# Mutations in a minibinder against a VapC family toxin

The target was a bacterial VapC family toxin from a type II toxin-antitoxin system.

Target sequence: MDKLLLCDTCVIIDYINGNSTLLSDLKERHFILFVNSVIEMELLQGAHDKEELKKIGQKLNTFRRLEISQDILYIATTLIRKYSLSHNMQLPDSVIAATASVYDVPLLTYNTRDFKYIPDVKILKPSQVD

Starting binder sequence: MKTMEELAKEYYERALDPSLTFEELLALAREFVEEGKAILEAGGYSPEDVDIFRRAQGRLKAIELSFQ

Predicted complex (target, then binder):
Amino acid sequence: MDKLLLCDTCVIIDYINGNSTLLSDLKERHFILFVNSVIEMELLQGAHDKEELKKIGQKLNTFRRLEISQDILYIATTLIRKYSLSHNMQLPDSVIAATASVYDVPLLTYNTRDFKYIPDVKILKPSQVD
Amino acid sequence: MKTMEELAKEYYERALDPSLTFEELLALAREFVEEGKAILEAGGYSPEDVDIFRRAQGRLKAIELSFQ
């Protein structure tokens, strides 16, 4: 049961589109899968019509939500100050990384390059949790 | 007397047990926070120990959210 994962947007897109069984398999293995509001908003923003918006919302109801606190936003701001110029860190990634750090939950993502340079965040690619 | 580092190591080793129920995982996380608080209060507030304790509190909250 010590299998808590914050799931990055890219991983959830594959789940929603039926392109991967990864998250379904992890749920069967008793992993607890989380999102935060930034991840949720990125997914919802990708909808092209009301039918897609409803489908995304229904899929998101199977995840637990981690709150974005002021402490998370402070840490995300600090990350941007430190890594925006050197690593082209984007606003969503800063909040996602800060969420993983504050809750001490590994981030599951295909985009390990975008996060690996960040201290205090454990990054897992799907092949590391199979 | 257990150090904060020893406490954290014990917690993470115990928490890796795949047979733990969510109730057992929650109890373990609560134990980690309670014992970590006692260590900080007895030994002062080193930056390393405060960081370990902060992470323990965050993990407990994540587990609590799993029940809701």
């Amino acid at each position: 049961m010590d299998k808590l994962l914050l799931c990055d947007t890219c991983v959830i897109i594959d789940y929603i589109n039926g392109n991967s069984t990864l998250l379904s398999d992890l749920k069967e293995r008793h992993f607890i899968l989380f999102v935060n509001s930034v991840i949720e908003m990125e997914l919802l923003q990708g909808a092209h019509d009301k039918e897609e918006l409803k489908k995304i919302g229904q899929k998101l109801n199977t995840f637990r939500r981690l709150e974005i606190s002021q402490d998370i936003l402070y840490i995300a701001t600090t990350l941007i100050r430190k890594y925006s110029l050197s690593h082209n860190m984007q606003l969503p990634d800063s909040v996602i990384a800060a969420t993983a750090s504050v809750y001490d939950v590994p981030l599951l993502t295909y985009n390990t390059r975008d996060f690996k340079y960040i201290p205090d965040v454990k990054i897992l690619k799907p092949s590391q949790v199979d | 007397m257990k150090t904060m580092e020893e406490l954290a190591k014990e917690y993470y080793e115990r928490a890796l047990d795949p047979s733990l129920t969510f109730e057992e995982l929650l109890a373990l996380a609560r134990e980690f926070v309670e014992e970590g608080k006692a260590i900080l209060e007895a030994g002062g507030y080193s930056p390393e120990d405060v960081d370990i304790f902060r992470r323990a509190q965050g993990r407990l909250k994540a587990i609590e959210l799993s029940f809701q």

All structures were modelled, and every statement about binding rests on prediction rather than measurement.

## Helix 3 and the target surface around Y103

The first design, T21W/F22T/R55Y/R59Y, probably impaired binding severely, and the starting binder remained the incumbent, the best design so far. Binder R59 had formed salt bridges with target D2 and D104, and R55 had rested against D104. T21 had no stable contact, and F22 only grazed target H30 and I32. The mutant could not be placed reliably, plausibly because tyrosine cannot supply the arginines' charge.

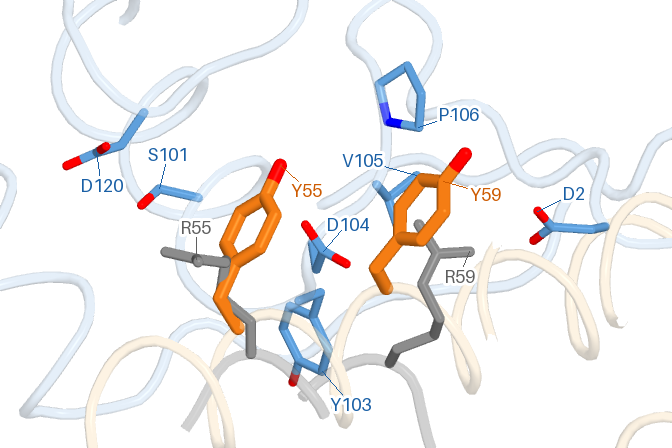
R59Y and R55Y near target D2, D104 and D120, overlaid on the earlier pose, with old side chains gray, new ones orange and target residues blue. The close-ups each come from a single predicted structure, whose polar contacts are dashed; the text counts only contacts that most of the models share.

With G58L/L65Y, the binder was predicted to bind far less avidly, and both mutations were dropped. Binder G58 had lain just within reach of target V102 and Y103, while L65 had leaned on target L66. No dependable complex emerged; either larger side chain could have crowded helix 3 away from the surface.

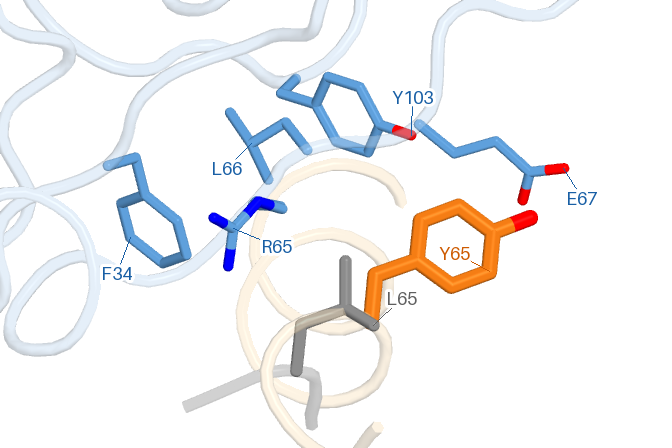
L65Y beside target L66, E67 and Y103.

Predicted binding under F22M/K61R was improved, and this design became the incumbent. R61 kept the lysine's contact with target Y103 and added a salt bridge to target E67, while flexible M22 settled against target I32 more closely than phenylalanine had. Binder Y12 added nonpolar contact to its hydrogen bond with target D104, although R54 lost a hydrogen bond to the target S101 backbone. Either mutation could have supplied the gain.

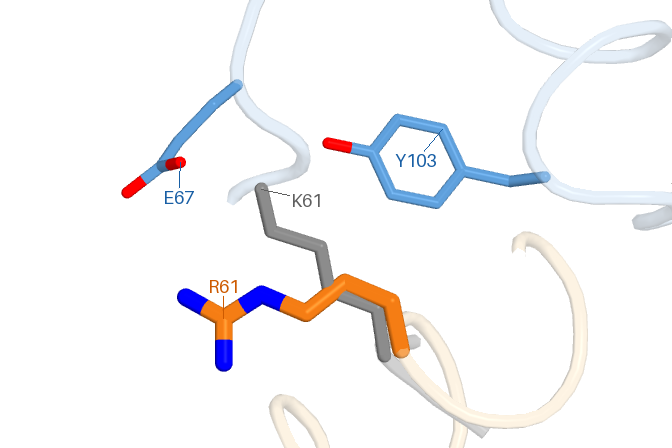
K61R with target E67 and Y103.

The L25A/R54N substitutions were about neutral for predicted affinity and were not kept. Position 25 had no lasting target contact in either form, and asparagine gave up only R54's marginal touch on target V102. Elsewhere, binder L65 reached target E67, while Y12 lost target D104 and R59 lost its hydrogen bond to the D104 backbone, apparently at little net cost.

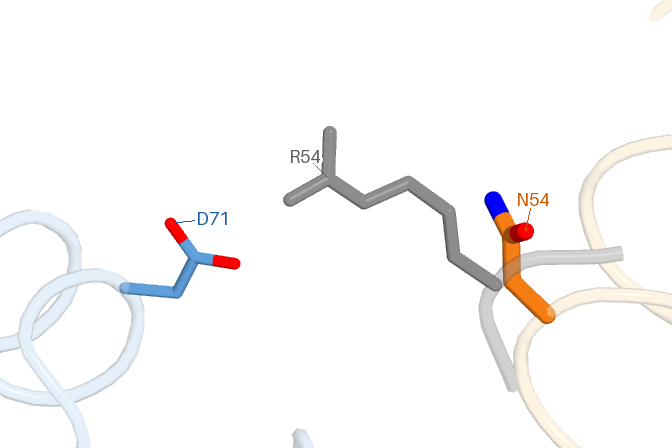
R54N near target D71.

## The contacts with target D104 and E67

R59E/R61K probably weakened binding greatly, leaving no credible pose and the incumbent unchanged. Binder R59 had paired with target D104 and hydrogen-bonded to the backbone of that residue and Y103. R61K removed the side chain that bridged to target E67, but lysine had been tolerated in the starting binder. The likelier cause was therefore glutamate at 59, which would repel D104.

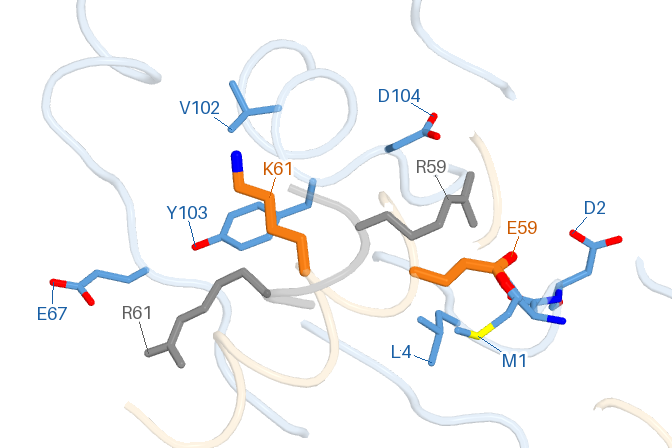
R59E and R61K with target D2, E67, Y103 and D104.

With L16Q/M22I/G58M/R59L, the binder was expected to bind much less avidly, and the design was discarded. Binder L16 had only brushed target M1 and D2, and M22 had lain against target I32. Leucine at 59 could not pair with target D104, and methionine at 58 added bulk near target V102 and Y103. Without a reliable model of the complex, these effects could not be separated.

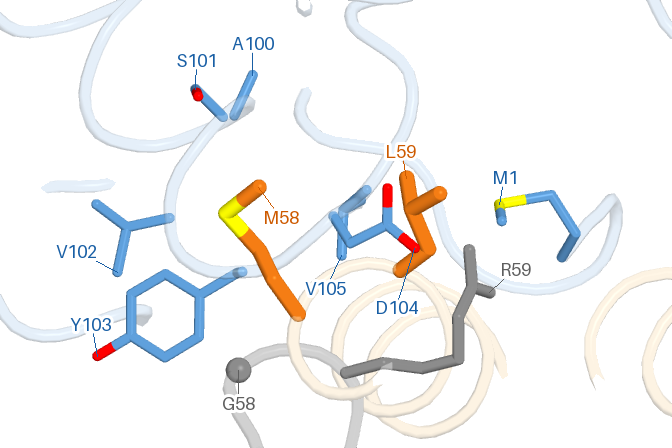
R59L and G58M overlaid on the earlier pose, near target V102, Y103 and D104.

Predicted binding under R55V/Q68L was heavily impaired, so the incumbent stood. By this stage binder R55 lay across target D104 and D120 and formed a salt bridge with D120, whereas Q68 scarcely reached target R64. The mutant's position was uncertain, but short, uncharged valine seemed the more costly change.

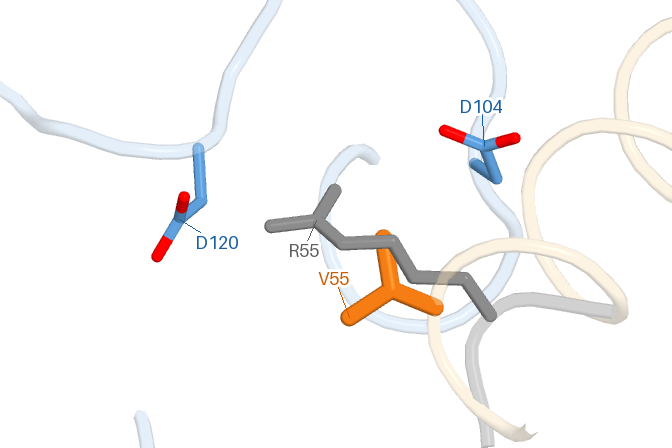
R55V overlaid on the earlier pose, with target D104 and D120.

The R61F/L65Y substitutions sharply reduced predicted affinity and were rejected, although the complex could still be modelled. F61 kept contact with target Y103 but lost the salt bridge to target E67. Y65 spread over target L66, E67 and Y103 and hydrogen-bonded to E67, while binder Y12 lost its hold on target D104. The added aromatic contact evidently did not make up for the losses.

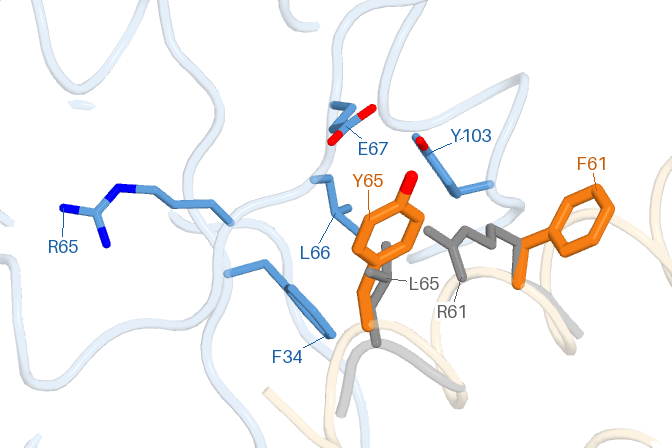
L65Y and R61F with target L66, E67 and Y103.

R54Q/A62V probably did great harm to binding and was set aside without a trustworthy pose. Binder R54 had only skimmed target V102, and asparagine had been tolerated there. That pointed to position 62, where alanine sat directly against target Y103 and branched valine may not have fitted.

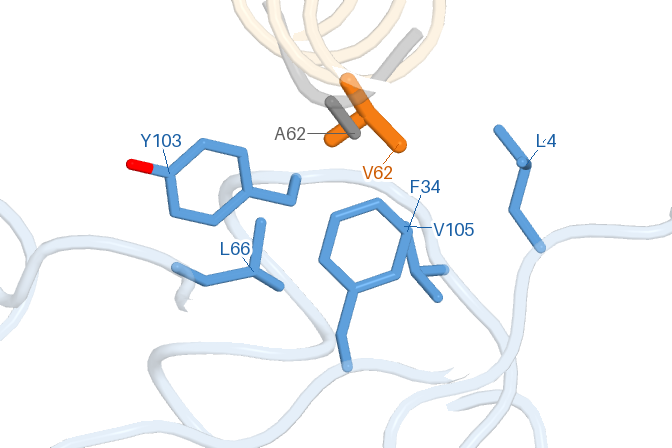
A62V among target L4, F34, L66, Y103 and V105.

With R54Q/R61Y, the binder was predicted to bind far more weakly, and the incumbent was retained. No convincing complex was obtained. Tyrosine could not reproduce the salt bridge from binder R61 to target E67, and its ring may have sat poorly beside target Y103. R54Q was never tested alone, so a contribution from it remained possible.

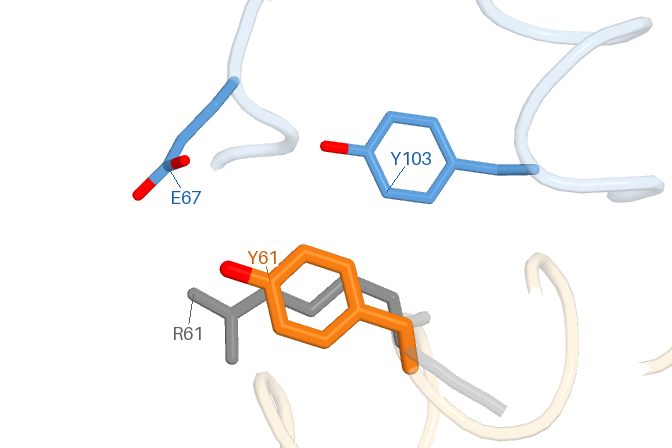
R61Y next to target E67 and Y103.

Predicted binding under L25V/R55E fell steeply, and neither mutation was carried forward. Binder L25 had no steady partner and had tolerated alanine. Glutamate at 55 would put negative charge where arginine had met target D104 and D120, a likely reason that the mutant found no settled position.

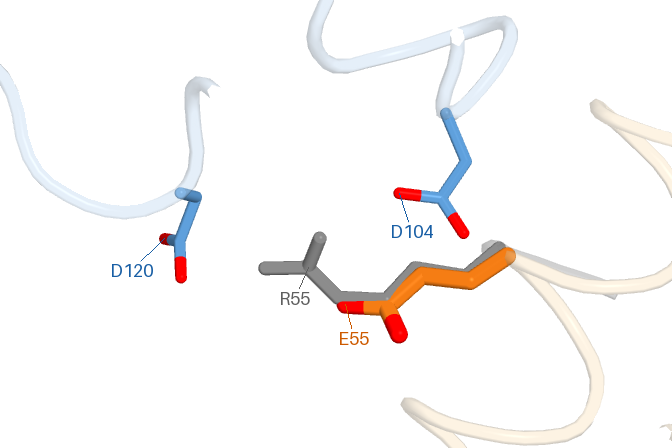
R55E with target D104 and D120.

The R59M/R61W substitutions greatly lowered expected affinity and were abandoned. Methionine resembles arginine in being long and flexible, but cannot form its salt bridge with target D104. Tryptophan likewise removed the charge facing target E67 and added bulk at target Y103. Either change could explain why no reliable pose was found.

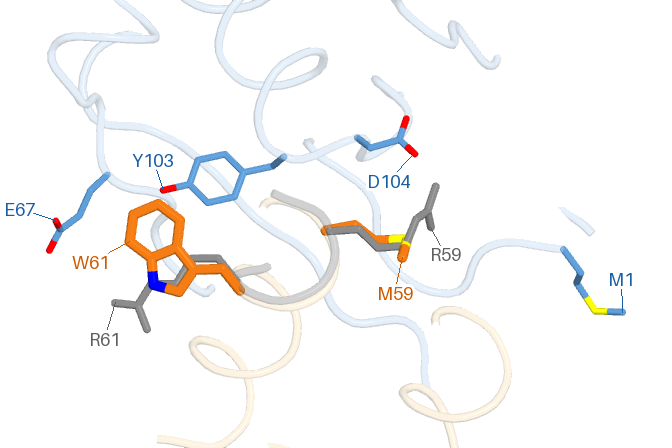
R59M and R61W with target E67, Y103 and D104.

## The target strands and the rim of the interface

L20I/P47E probably made little difference to binding and did not displace the incumbent. The backbone of binder L20 had hydrogen-bonded to target K3, which I20 merely grazed, and position 47 had no stable contact before or after. Binder Y12 also lost its nonpolar contact with target D104. These contacts appeared dispensable.

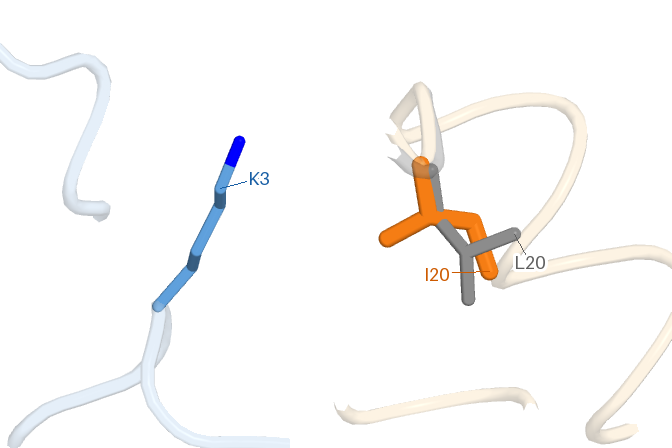
L20I beside target K3.

With Y12F/M22Y/A38K/L65Q, the binder was predicted to bind more avidly, and this became the incumbent. The pose shifted. Q65 left target L66 to lie against target E67 and Y103, its amide suited to the hydrogen bonds it made with the E67 backbone and Y103. F12, lacking tyrosine's hydroxyl, exchanged target D104 for hydrophobic L4. Binder I63 also reached L4, and binder S66 met target F34. Y22 no longer held target I32, position 38 still had no steady contact, and binder R61 lost its salt bridge to E67. No single mutation could be credited.

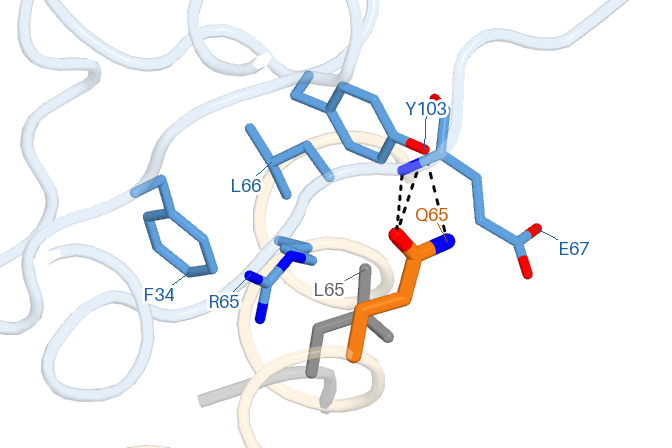
L65Q with target L66, E67 and Y103.

Predicted binding under G58Y/A62W was drastically impaired, and the design was dropped. Binder G58 had lightly touched target V102 and Y103, and A62 had nestled against target F34 and Y103. The mutant could not be positioned with confidence, consistent with too little room for large rings on this face of helix 3.

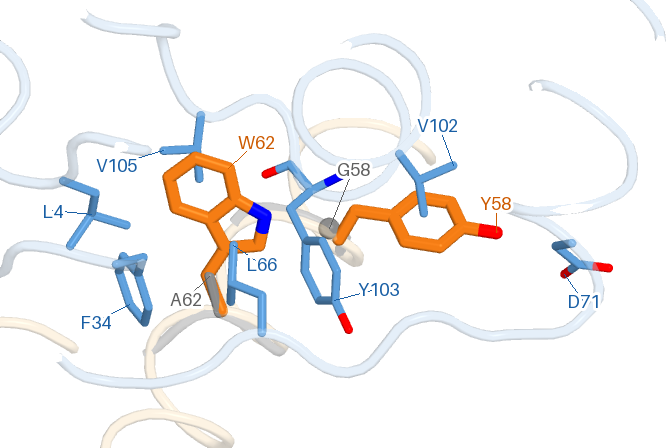
A62W and G58Y overlaid on the earlier pose, near target F34, V102 and Y103.

## Helix 3 toward the binder's C terminus

The R61K/F67Y substitutions enhanced predicted affinity, giving a new incumbent. Binder R61 had already lost its salt bridge, and lysine preserved both its charge and its contact with target Y103. Binder position 67 made no lasting contact as either phenylalanine or tyrosine. The contacts did not explain the gain.

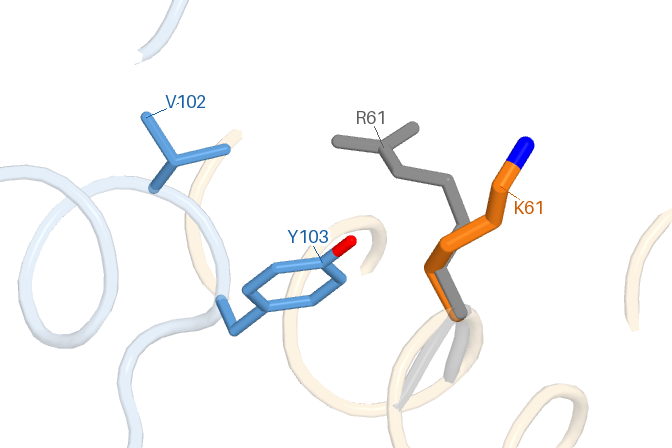
R61K with target V102 and Y103.

Q65L/Q68R probably left binding about the same, and the incumbent was kept. Binder L65 gave up glutamine's hydrogen bonds but lay against target L66, E67 and Y103. R68 traded a hydrogen bond to the target R65 backbone for a salt bridge with target E67, and binder S66 gained contact with target I32. Gains and losses may have cancelled.

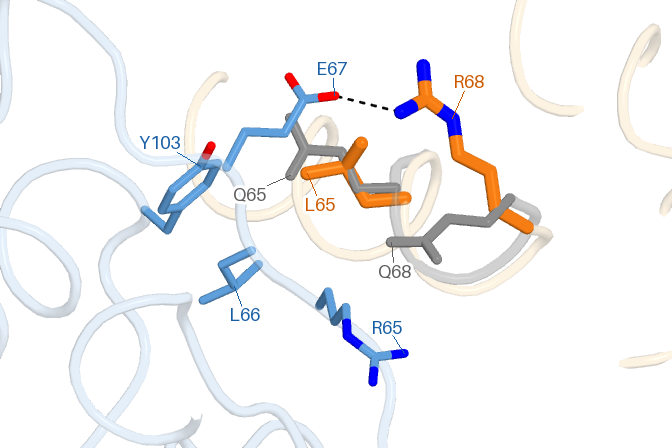
Q65L and Q68R with target R65, L66, E67 and Y103.

With K61F/A62F, the binder was expected to bind far less avidly, and the mutations were rejected. Both original residues had rested on target Y103, and A62 also on target F34. No dependable pose remained. Phenylalanine at 61 had allowed one earlier, so crowding at 62 was the likelier reason for losing it.

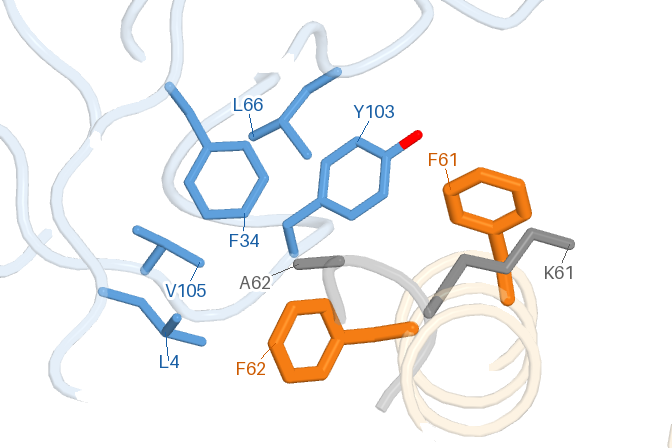
A62F and K61F with target F34, L66 and Y103.

Predicted binding under R59H/K61I was severely impaired, leaving the incumbent in place. Histidine, shorter than arginine and mostly uncharged, was unlikely to sustain the salt bridge to target D104. Branched isoleucine replaced the flexible lysine that had lain along target Y103. The complex could not be modelled reliably, and either mutation may have been responsible.

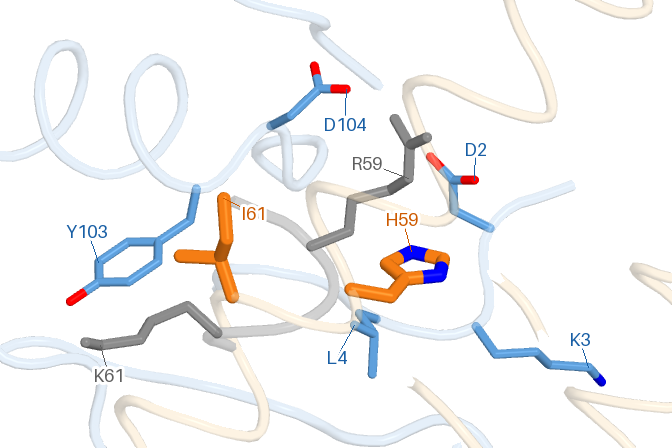
R59H and K61I with target D2, Y103 and D104.

## The resulting interface

The best design was the incumbent established by R61K/F67Y. It differed from the start by Y12F/F22Y/A38K/L65Q/F67Y, had a confidently modelled interface and was predicted to bind far better.

Final binder sequence: MKTMEELAKEYFERALDPSLTYEELLALAREFVEEGKKILEAGGYSPEDVDIFRRAQGRLKAIEQSYQ

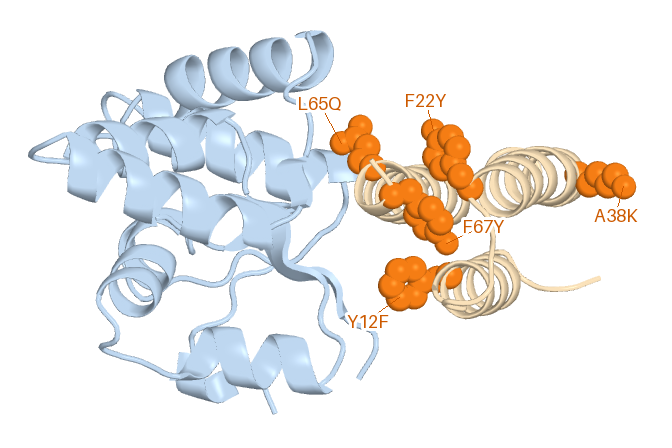
The final complex, with the target pale blue, the binder pale orange and side chains that differ from the start as orange spheres.

The predictions favored a binder helix laid across target Y103, with arginines at binder positions 55 and 59 serving the acidic patch: R59 paired with target D104, and R55 with D104 and D120. They also favored glycine at 58 and alanine at 62, against target F34 and Y103, and lysine or arginine at 61. Binder F12 and I63 gave hydrophobic cover to target L4. Toward the C terminus, binder S66 and Q68 hydrogen-bonded at target R64 and R65, and position 65 accepted glutamine or leucine. Positions 25 and 47 had no steady contacts and appeared tolerant.

The changes to avoid were neutral or acidic residues at 55 and 59, larger side chains at 58 and 62, aromatic or branched residues at 61, and tyrosine at 65. Each appeared only in designs with much weaker predicted binding, although always alongside other mutations, so these preferences remain inferences.